# Fitting a helical minibinder to an eL8-family domain

The target is a ribosomal protein eL8/eL30/eS12/Gadd45 domain-containing protein from Gemmatimonadota. Its site is a mostly helical patch of leucines, alanines and glycines, bordered by charged residues, chiefly arginines.

Target sequence: MSRLLPTRPRTGTNRRRRKVSHDRLLGLLGLGERGGRVVIGVDGTRAVLQRDDCAVVVMAEDASPRSVAKVRALAAGKGVTVINGPSADRLGARLGRPPVMVVAVRDRALAAGLLAAHDHRDGT

The 64-residue starting binder: DELYDRFFDLMEDLADARSPRERARAEREIRRFLRRVRRSGDEEDAGEFESFYEIILAYLRRNQ

The two are predicted to dock like this:
């Protein structure tokens, strides 16, 4: 029995699971935005990280490394998890903005929900 | 705004609960809040709140 360690390349099934995970992430981010619990963009994210007011960072899957390098470094130094989210276009559309490269989440319960939605890929 | 602030405060209380008694109290308060939201006609908001609440409950169940 080889159920112990699934090693699968990306397939159509993986795309559907990723889409469902990203849809759940987008839903939670929209709720957080309406509740004033998220901050949109690189400069705002750096600010909340610097003042220790960031529970998790969601970063667009297609964010250029250069545009987000300072956010990644600061999050790592603060021990804040970075979630790889959907595309910048999808983040922007959900939040009523142009394309969004990064979102800071200030609320701990919302962060837990985002982490749970992100980790629920294969039901393992 | 006050609706969302109350909801997020309640969800934080749930996430911070350290005993079965504290968790049960937090869940009762969330359920009472959701009933009030539905009675006031904010059913769309109640649906969104319930979806988030269910995600957190599943998460807490797995990690407790």
């Amino acid at each position: 029995m080889s159920r112990l360690l699934p090693t699968r390349p990306r397939t159509g099934t993986n795309r559907r699971r990723r889409k469902v995970s990203h849809d759940r992430l987008l839903g939670l981010l929209g709720l957080g935005e309406r509740g004033g619990r998220v901050v949109i963009g690189v400069d705002g994210t750096r600010a909340v990280l610097q003042r220790d007011d960031c529970a998790v960072v969601v970063m667009a899957e297609d964010a250029s490394p250069r545009s987000v390098a300072k956010v990644r470094a600061l999050a790592a130094g603060k021990g804040v998890t970075v979630i790889n989210g959907p595309s910048a276009d999808r983040l922007g559309a959900r939040l009523g903005r142009p394309p969004v490269m990064v979102v800071a989440v200030r609320d701990r319960a919302l962060a837990a929900g985002l982490l749970a939605a992100h980790d629920h890929r294969d039901g393992t | 705004d006050e609706l969302y602030d109350r909801f997020f405060d309640l969800m934080e209380d749930l996430a911070d609960a350290r005993s079965p008694r504290e968790r049960a109290r937090a869940e009762r308060e969330i359920r009472r809040f959701l009933r009030r939201v539905r009675r006031s006609g904010d059913e769309e908001d109640a649906g969104e709140f319930e979806s988030f609440y269910e995600i957190i409950l599943a998460y807490l169940r797995r990690n407790q």

All changes in binding described here come from a computational model that scores predicted structures, with nothing measured. Each trial alters the baseline, the best design so far.

## Helix 1 and the charged rim

The first trial, E12D, lowers predicted affinity. The binder's Glu12, on helix 1, lies against the target's Arg108 and forms a salt bridge with it. Aspartate, one carbon shorter, loses both interactions but stays near the target's negative Asp107, so it probably keeps a repulsion while giving up an attraction.

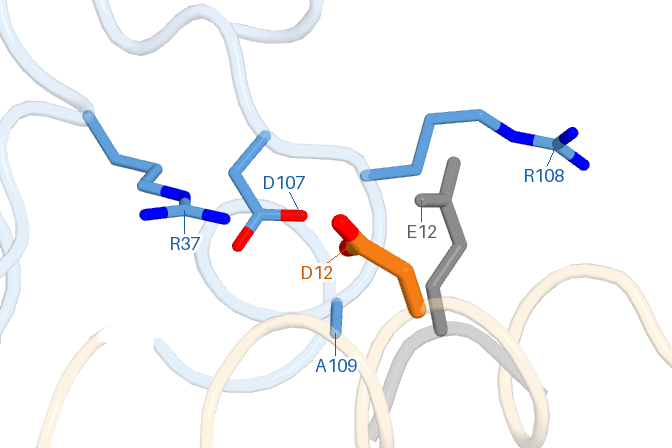
E12D beside target Arg37, Asp107, Arg108 and Ala109, with the old side chain gray, the new one orange and target residues blue. The close-ups each come from a single predicted structure, whose polar contacts are dashed; a bond that most other predictions lack is treated as absent in the text.

D42L is superior by the score and joins the baseline. This binder loop position has no lasting contact with the target as either aspartate or leucine, so the contacts do not explain the gain.

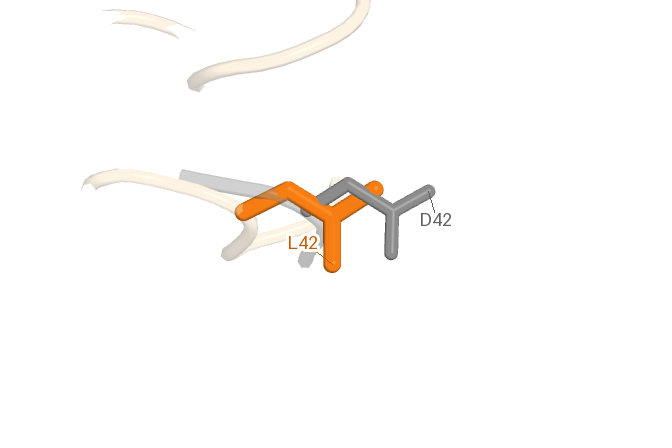
D42L, with no target residue near enough to draw.

E12W/I55L is predicted to be very harmful. In the baseline, Glu12 sits near target Asp107, while Ile55 on helix 3 rests against target Leu28 and Gly113. The variant cannot be placed reliably on the target. Tryptophan's bulk or leucine's different branching could be responsible.

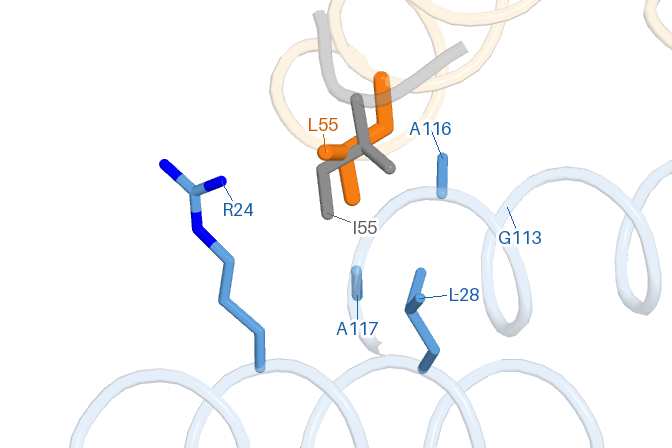
I55L with target Arg24, Leu28, Gly113, Ala116 and Ala117.

With D16E/E48Y, predicted affinity is much lower. The binder loses the salt bridges from Asp16 to target Arg108 and from Glu48 to target Arg34. Glu16 finds no steady partner, and Tyr48 only grazes target Leu31 and Arg34. Binder Asp45 picks up Arg34, apparently without making up the loss. Neither replacement can be blamed alone.

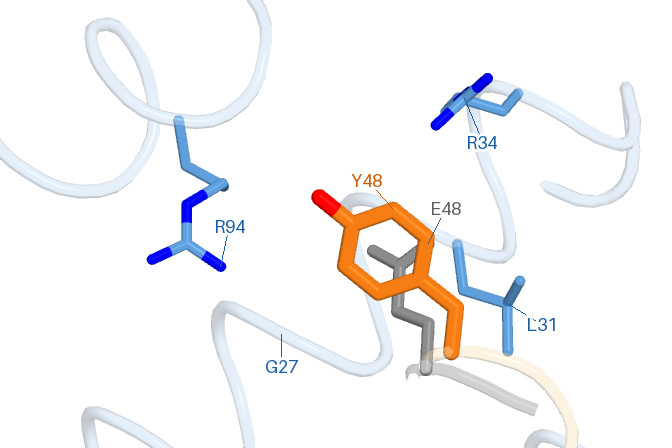
E48Y with target Gly27, Leu31, Arg34 and Arg94.

M11A/D16E is far inferior by the score. Glu16 again fails to pair with target Arg108, despite keeping the negative charge. Binder position 11 only brushes target Ala109 before and after, though trimming methionine might weaken the binder's own packing. The trial does not separate these effects.

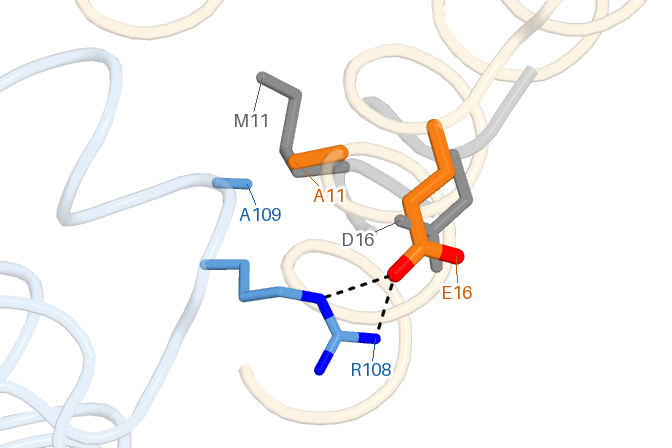
M11A/D16E beside target Arg108 and Ala109.

D16L/F49H sharply lowers predicted affinity. Leucine cannot form Asp16's salt bridge with target Arg108, and histidine puts a more polar ring where binder Phe49 meets target Leu31. That may suit a hydrophobic neighbor poorly, but there is no dependable model of the complex to show it.

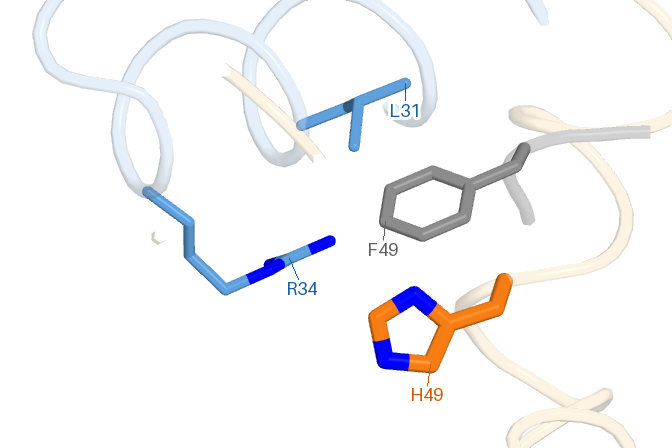
F49H, laid onto the earlier design's pose, with target Leu31 and Arg34.

E12R/A58E is predicted to be helpful, and both replacements are carried forward. Binder Arg12 turns a like-charge encounter with target Asp107 into a salt bridge and lies against Asp107 and Arg108, although it is now near the positive charges of target Arg37 and Arg108.

On helix 3, Glu58 pairs with target Arg24, where alanine had no steady contact. Binder Ile55 also gains Arg24, while Phe8 loses touch with target Gly35. Better charge matching is a plausible reason for the gain, but the credit belongs to the pair.

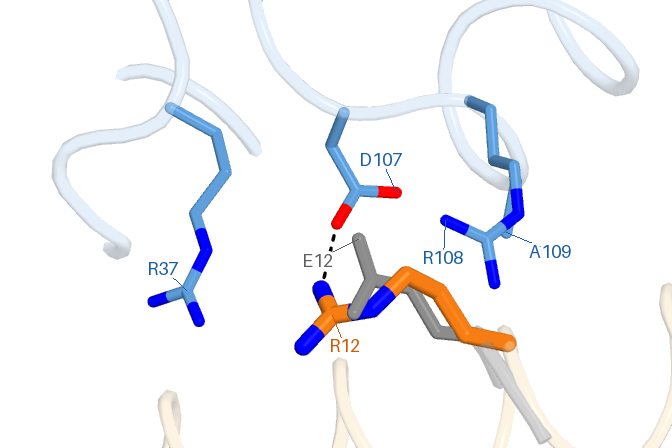
E12R among target Arg37, Asp107, Arg108 and Ala109.

## The ends of the contact helices

Y4H is predicted to be harmless, but brings no gain and is not kept. Binder Tyr4 touches target Leu31, Arg34 and Gly35 and hydrogen-bonds to Arg34. Histidine retains only the packing against Arg34 and Gly35, which suggests that a smaller ring is enough here.

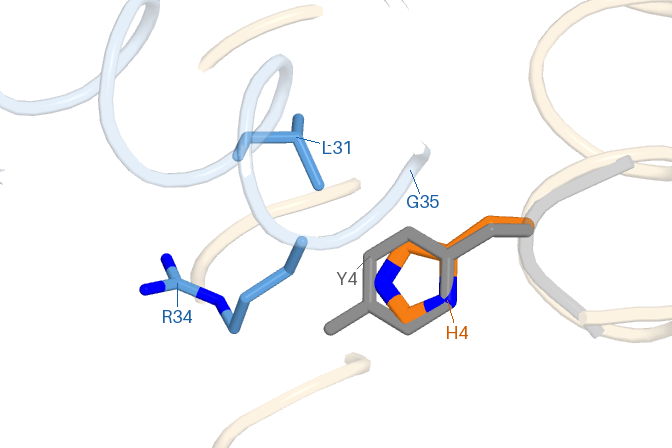
Y4H beside target Leu31, Arg34 and Gly35.

E58D leaves predicted affinity about level, so the baseline keeps Glu58. The shorter acid loses the salt bridge to target Arg24, and binder Ile55 loses its contact with that arginine too. These interactions seem to add little, perhaps because water competes for charges at the rim.

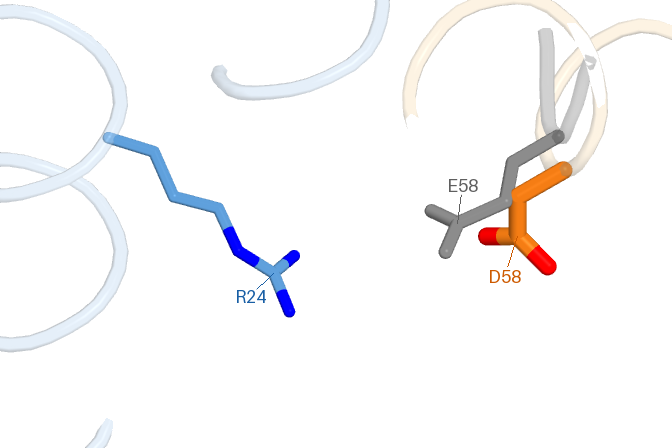
E58D with target Arg24.

D16I/Y59R roughly ties with the baseline by the score and is not adopted. Binder Arg59 covers target Ala112 and Ala116 as tyrosine does, presumably using the hydrocarbon part of its side chain. Ile16 gives up the bridge to target Arg108, and binder Arg12 loses both its bridge to target Asp107 and its closeness to Arg37. Neither bridge appears indispensable, although compensating effects could hide a cost.

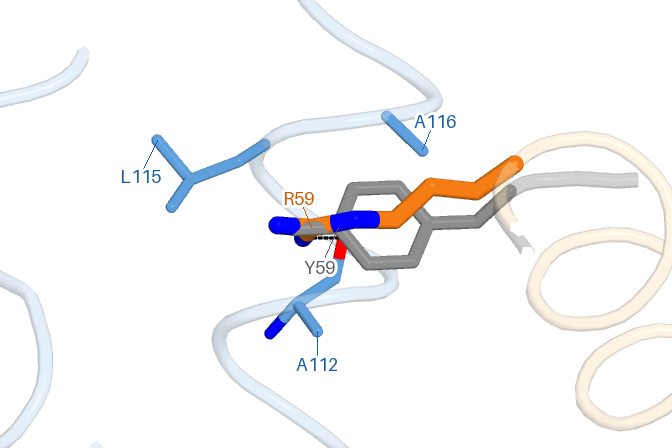
Y59R with target Ala112, Leu115 and Ala116.

## The leucine patch

Predicted affinity is higher with S51F/I56L, which becomes the baseline. Binder Ser51 has no steady partner, whereas Phe51 lies across target Arg24, Gly27 and Leu28. Glycine has no side chain, which leaves room for a flat ring to approach the helix. Leu56 keeps isoleucine's contact with target Ala112, and binder Ala15 settles against target Ala109. The new aromatic packing is a likely contributor, though it is not tested alone.

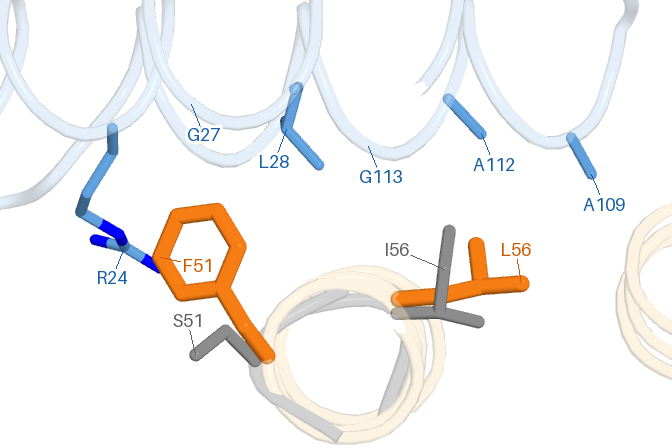
S51F/I56L with target Arg24, Gly27, Leu28, Ala109, Ala112 and Gly113.

Y4H/M11G is inferior by the score. Of tyrosine's target neighbors, His4 keeps only Gly35, while Gly11, like methionine, just skims target Ala109. Other binder contacts shift: Phe7 gains target Leu31 and Phe8 gains Gly35, but Ala15 loses Ala109 and Phe52 loses Leu31. Since Y4H alone is neutral on the previous baseline, suspicion falls on glycine, which tends to loosen helices.

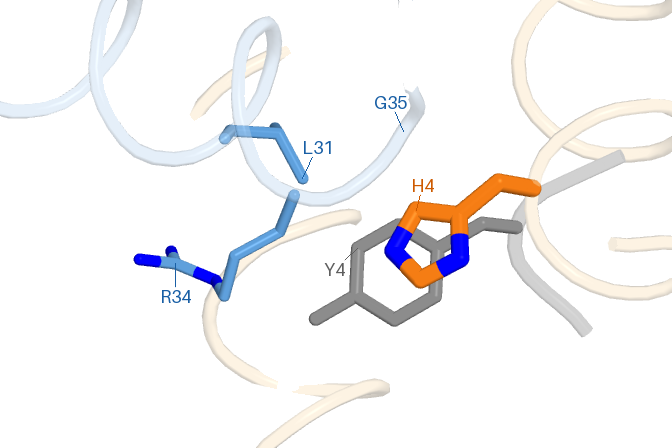
Y4H with target Leu31, Arg34 and Gly35.

D45F/I55P is predicted to be very harmful. Binder position 45 has no steady target contact in either form. Pro55 keeps target Arg24 but loses Leu28 and Gly113, and binder Glu58 loses its salt bridge. Proline lacks the backbone hydrogen that a helix needs for bonding, so it may distort helix 3 as well as remove packing.

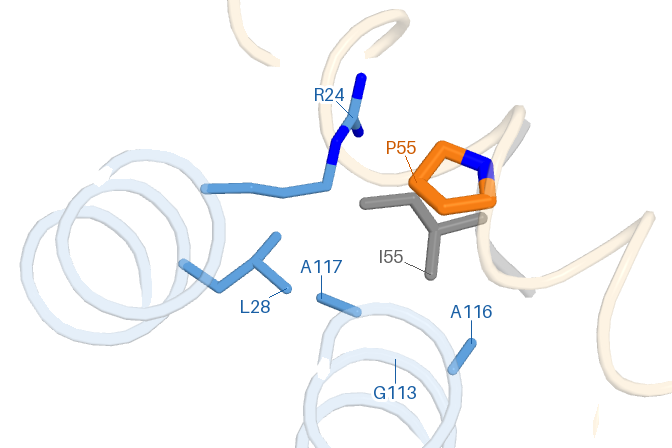
I55P with target Arg24, Leu28, Gly113, Ala116 and Ala117.

For Y4W/F52V, predicted affinity is far lower. In the baseline, Phe52 spans target Leu28, Leu31, Ala109 and Leu110, and Tyr4 sits by target Leu31, Arg34 and Gly35. Valine may be too short for the first space, or tryptophan too large for the second. The variant's placement is too uncertain to tell.

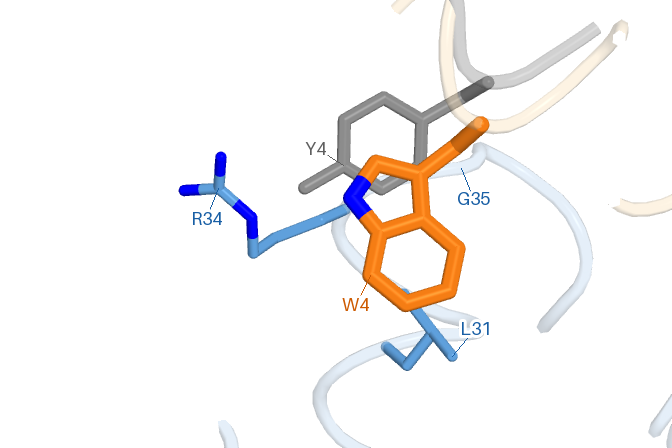
Y4W, laid onto the earlier design's pose, with target Leu31, Arg34 and Gly35.

The single replacement F8R is far inferior by the score. Binder Phe8 nestles among target Leu31, Arg37, Asp107 and Leu110, and with arginine no convincing bound arrangement emerges. Despite the nearby aspartate, a positive charge is probably a poor substitute for a ring beside two leucines and another arginine.

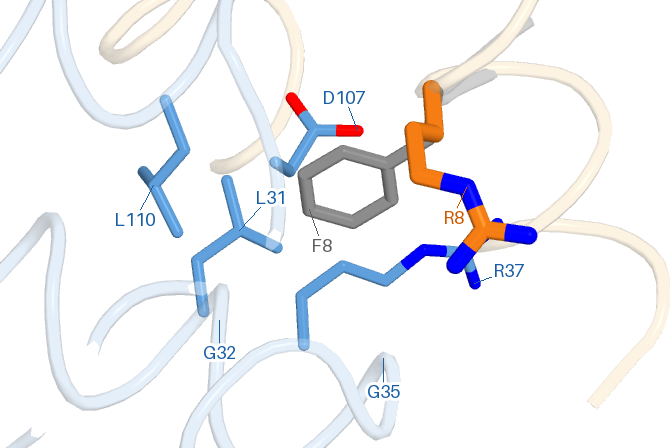
F8R, laid onto the earlier design's pose, with target Leu31, Gly32, Gly35, Arg37, Asp107 and Leu110.

## Along helix 3

E50A is predicted to be harmless, and the baseline stays as it is. Neither glutamate nor alanine engages the target steadily from this binder position, which fits the lack of change.

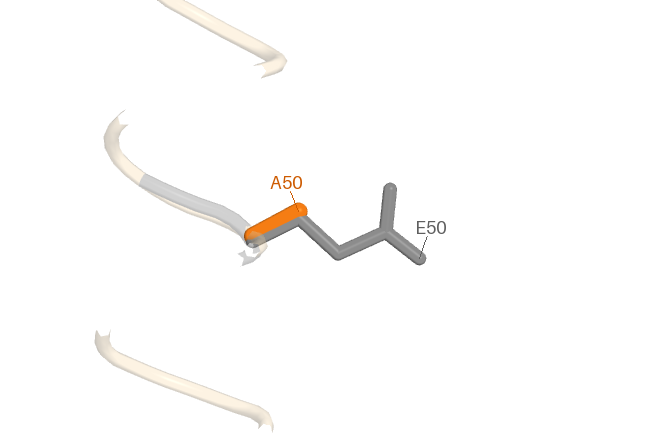
E50A, with no target residue close enough to show.

F52A/R62Q lowers predicted affinity. Binder Ala52 only grazes target Leu28 and Leu31 and no longer reaches Ala109 or Leu110. Position 62 trades faint contact with target Ala116 and Asp119 for faint contact with His120, and binder Arg12 stops packing against target Asp107. Losing the central ring is the likelier cause, though the trial does not isolate it.

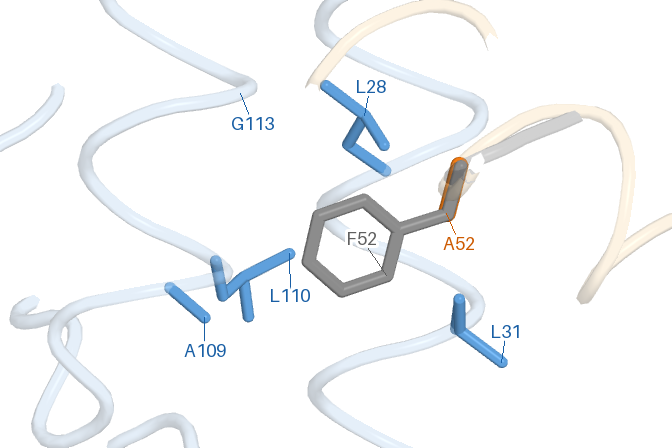
F52A with target Leu28, Leu31, Ala109, Leu110 and Gly113.

E48W/R62W is about even by the score and is not kept. Binder Trp48 exchanges the salt bridge with target Arg34 for packing against Gly27, possibly a fair trade. Trp62 brushes target Thr124 instead of Ala116 and Asp119, so its extra bulk adds little contact.

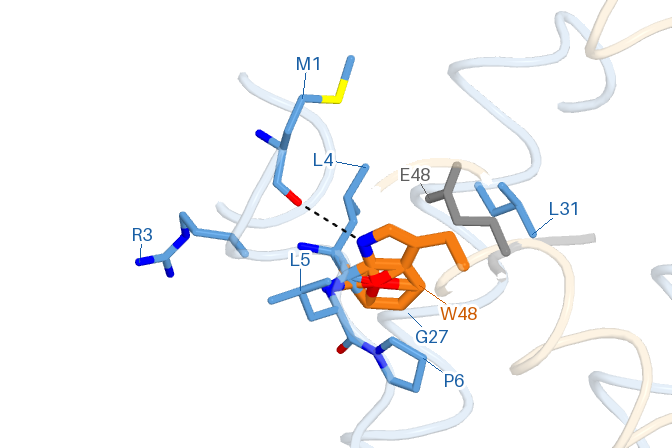
E48W with target Gly27, Leu31 and N-terminal residues including Met1, Arg3 and Leu4.

## What this target wants from a binder

The best design carries E12R/D42L/S51F/I56L/A58E. Its predicted affinity is far higher than that of the starting binder, and its interface is modelled with confidence.

Final sequence: DELYDRFFDLMRDLADARSPRERARAEREIRRFLRRVRRSGLEEDAGEFEFFYEILLEYLRRNQ

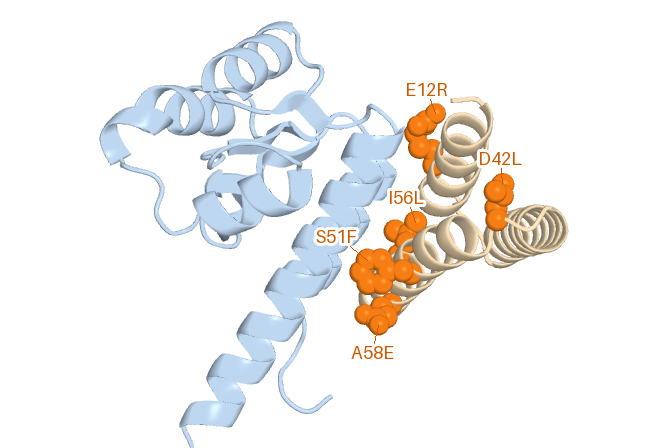
The final complex, with the target pale blue, the binder pale orange and the side chains that differ from the start as orange spheres.

The predictions favor a hydrophobic center on intact helices. Binder Phe8 and Phe52 put aromatic rings against target Leu31 and Leu110, Ile55 fits against Leu28 and Gly113, and Phe51 extends the cover over Gly27. Phe49, Ala15 and Leu56 add nonpolar contact around them. The edges look more tolerant, accepting tyrosine or histidine at binder position 4 and, in one paired trial, arginine for tyrosine at 59.

At the rim, the favored design matches charges: binder Arg12 with target Asp107, and binder Asp5, Asp16, Glu48 and Glu58 with target Arg37, Arg108, Arg34 and Arg24, respectively. Several of these bridges disappear in variants with little predicted change, so they seem to play a supporting role.

The clearest things to avoid are arginine at binder position 8 and aspartate at 12. Paired trials also argue, less directly, against shrinking Phe52 or Met11, lengthening Asp16 to glutamate, and putting glycine or proline into the contact helices.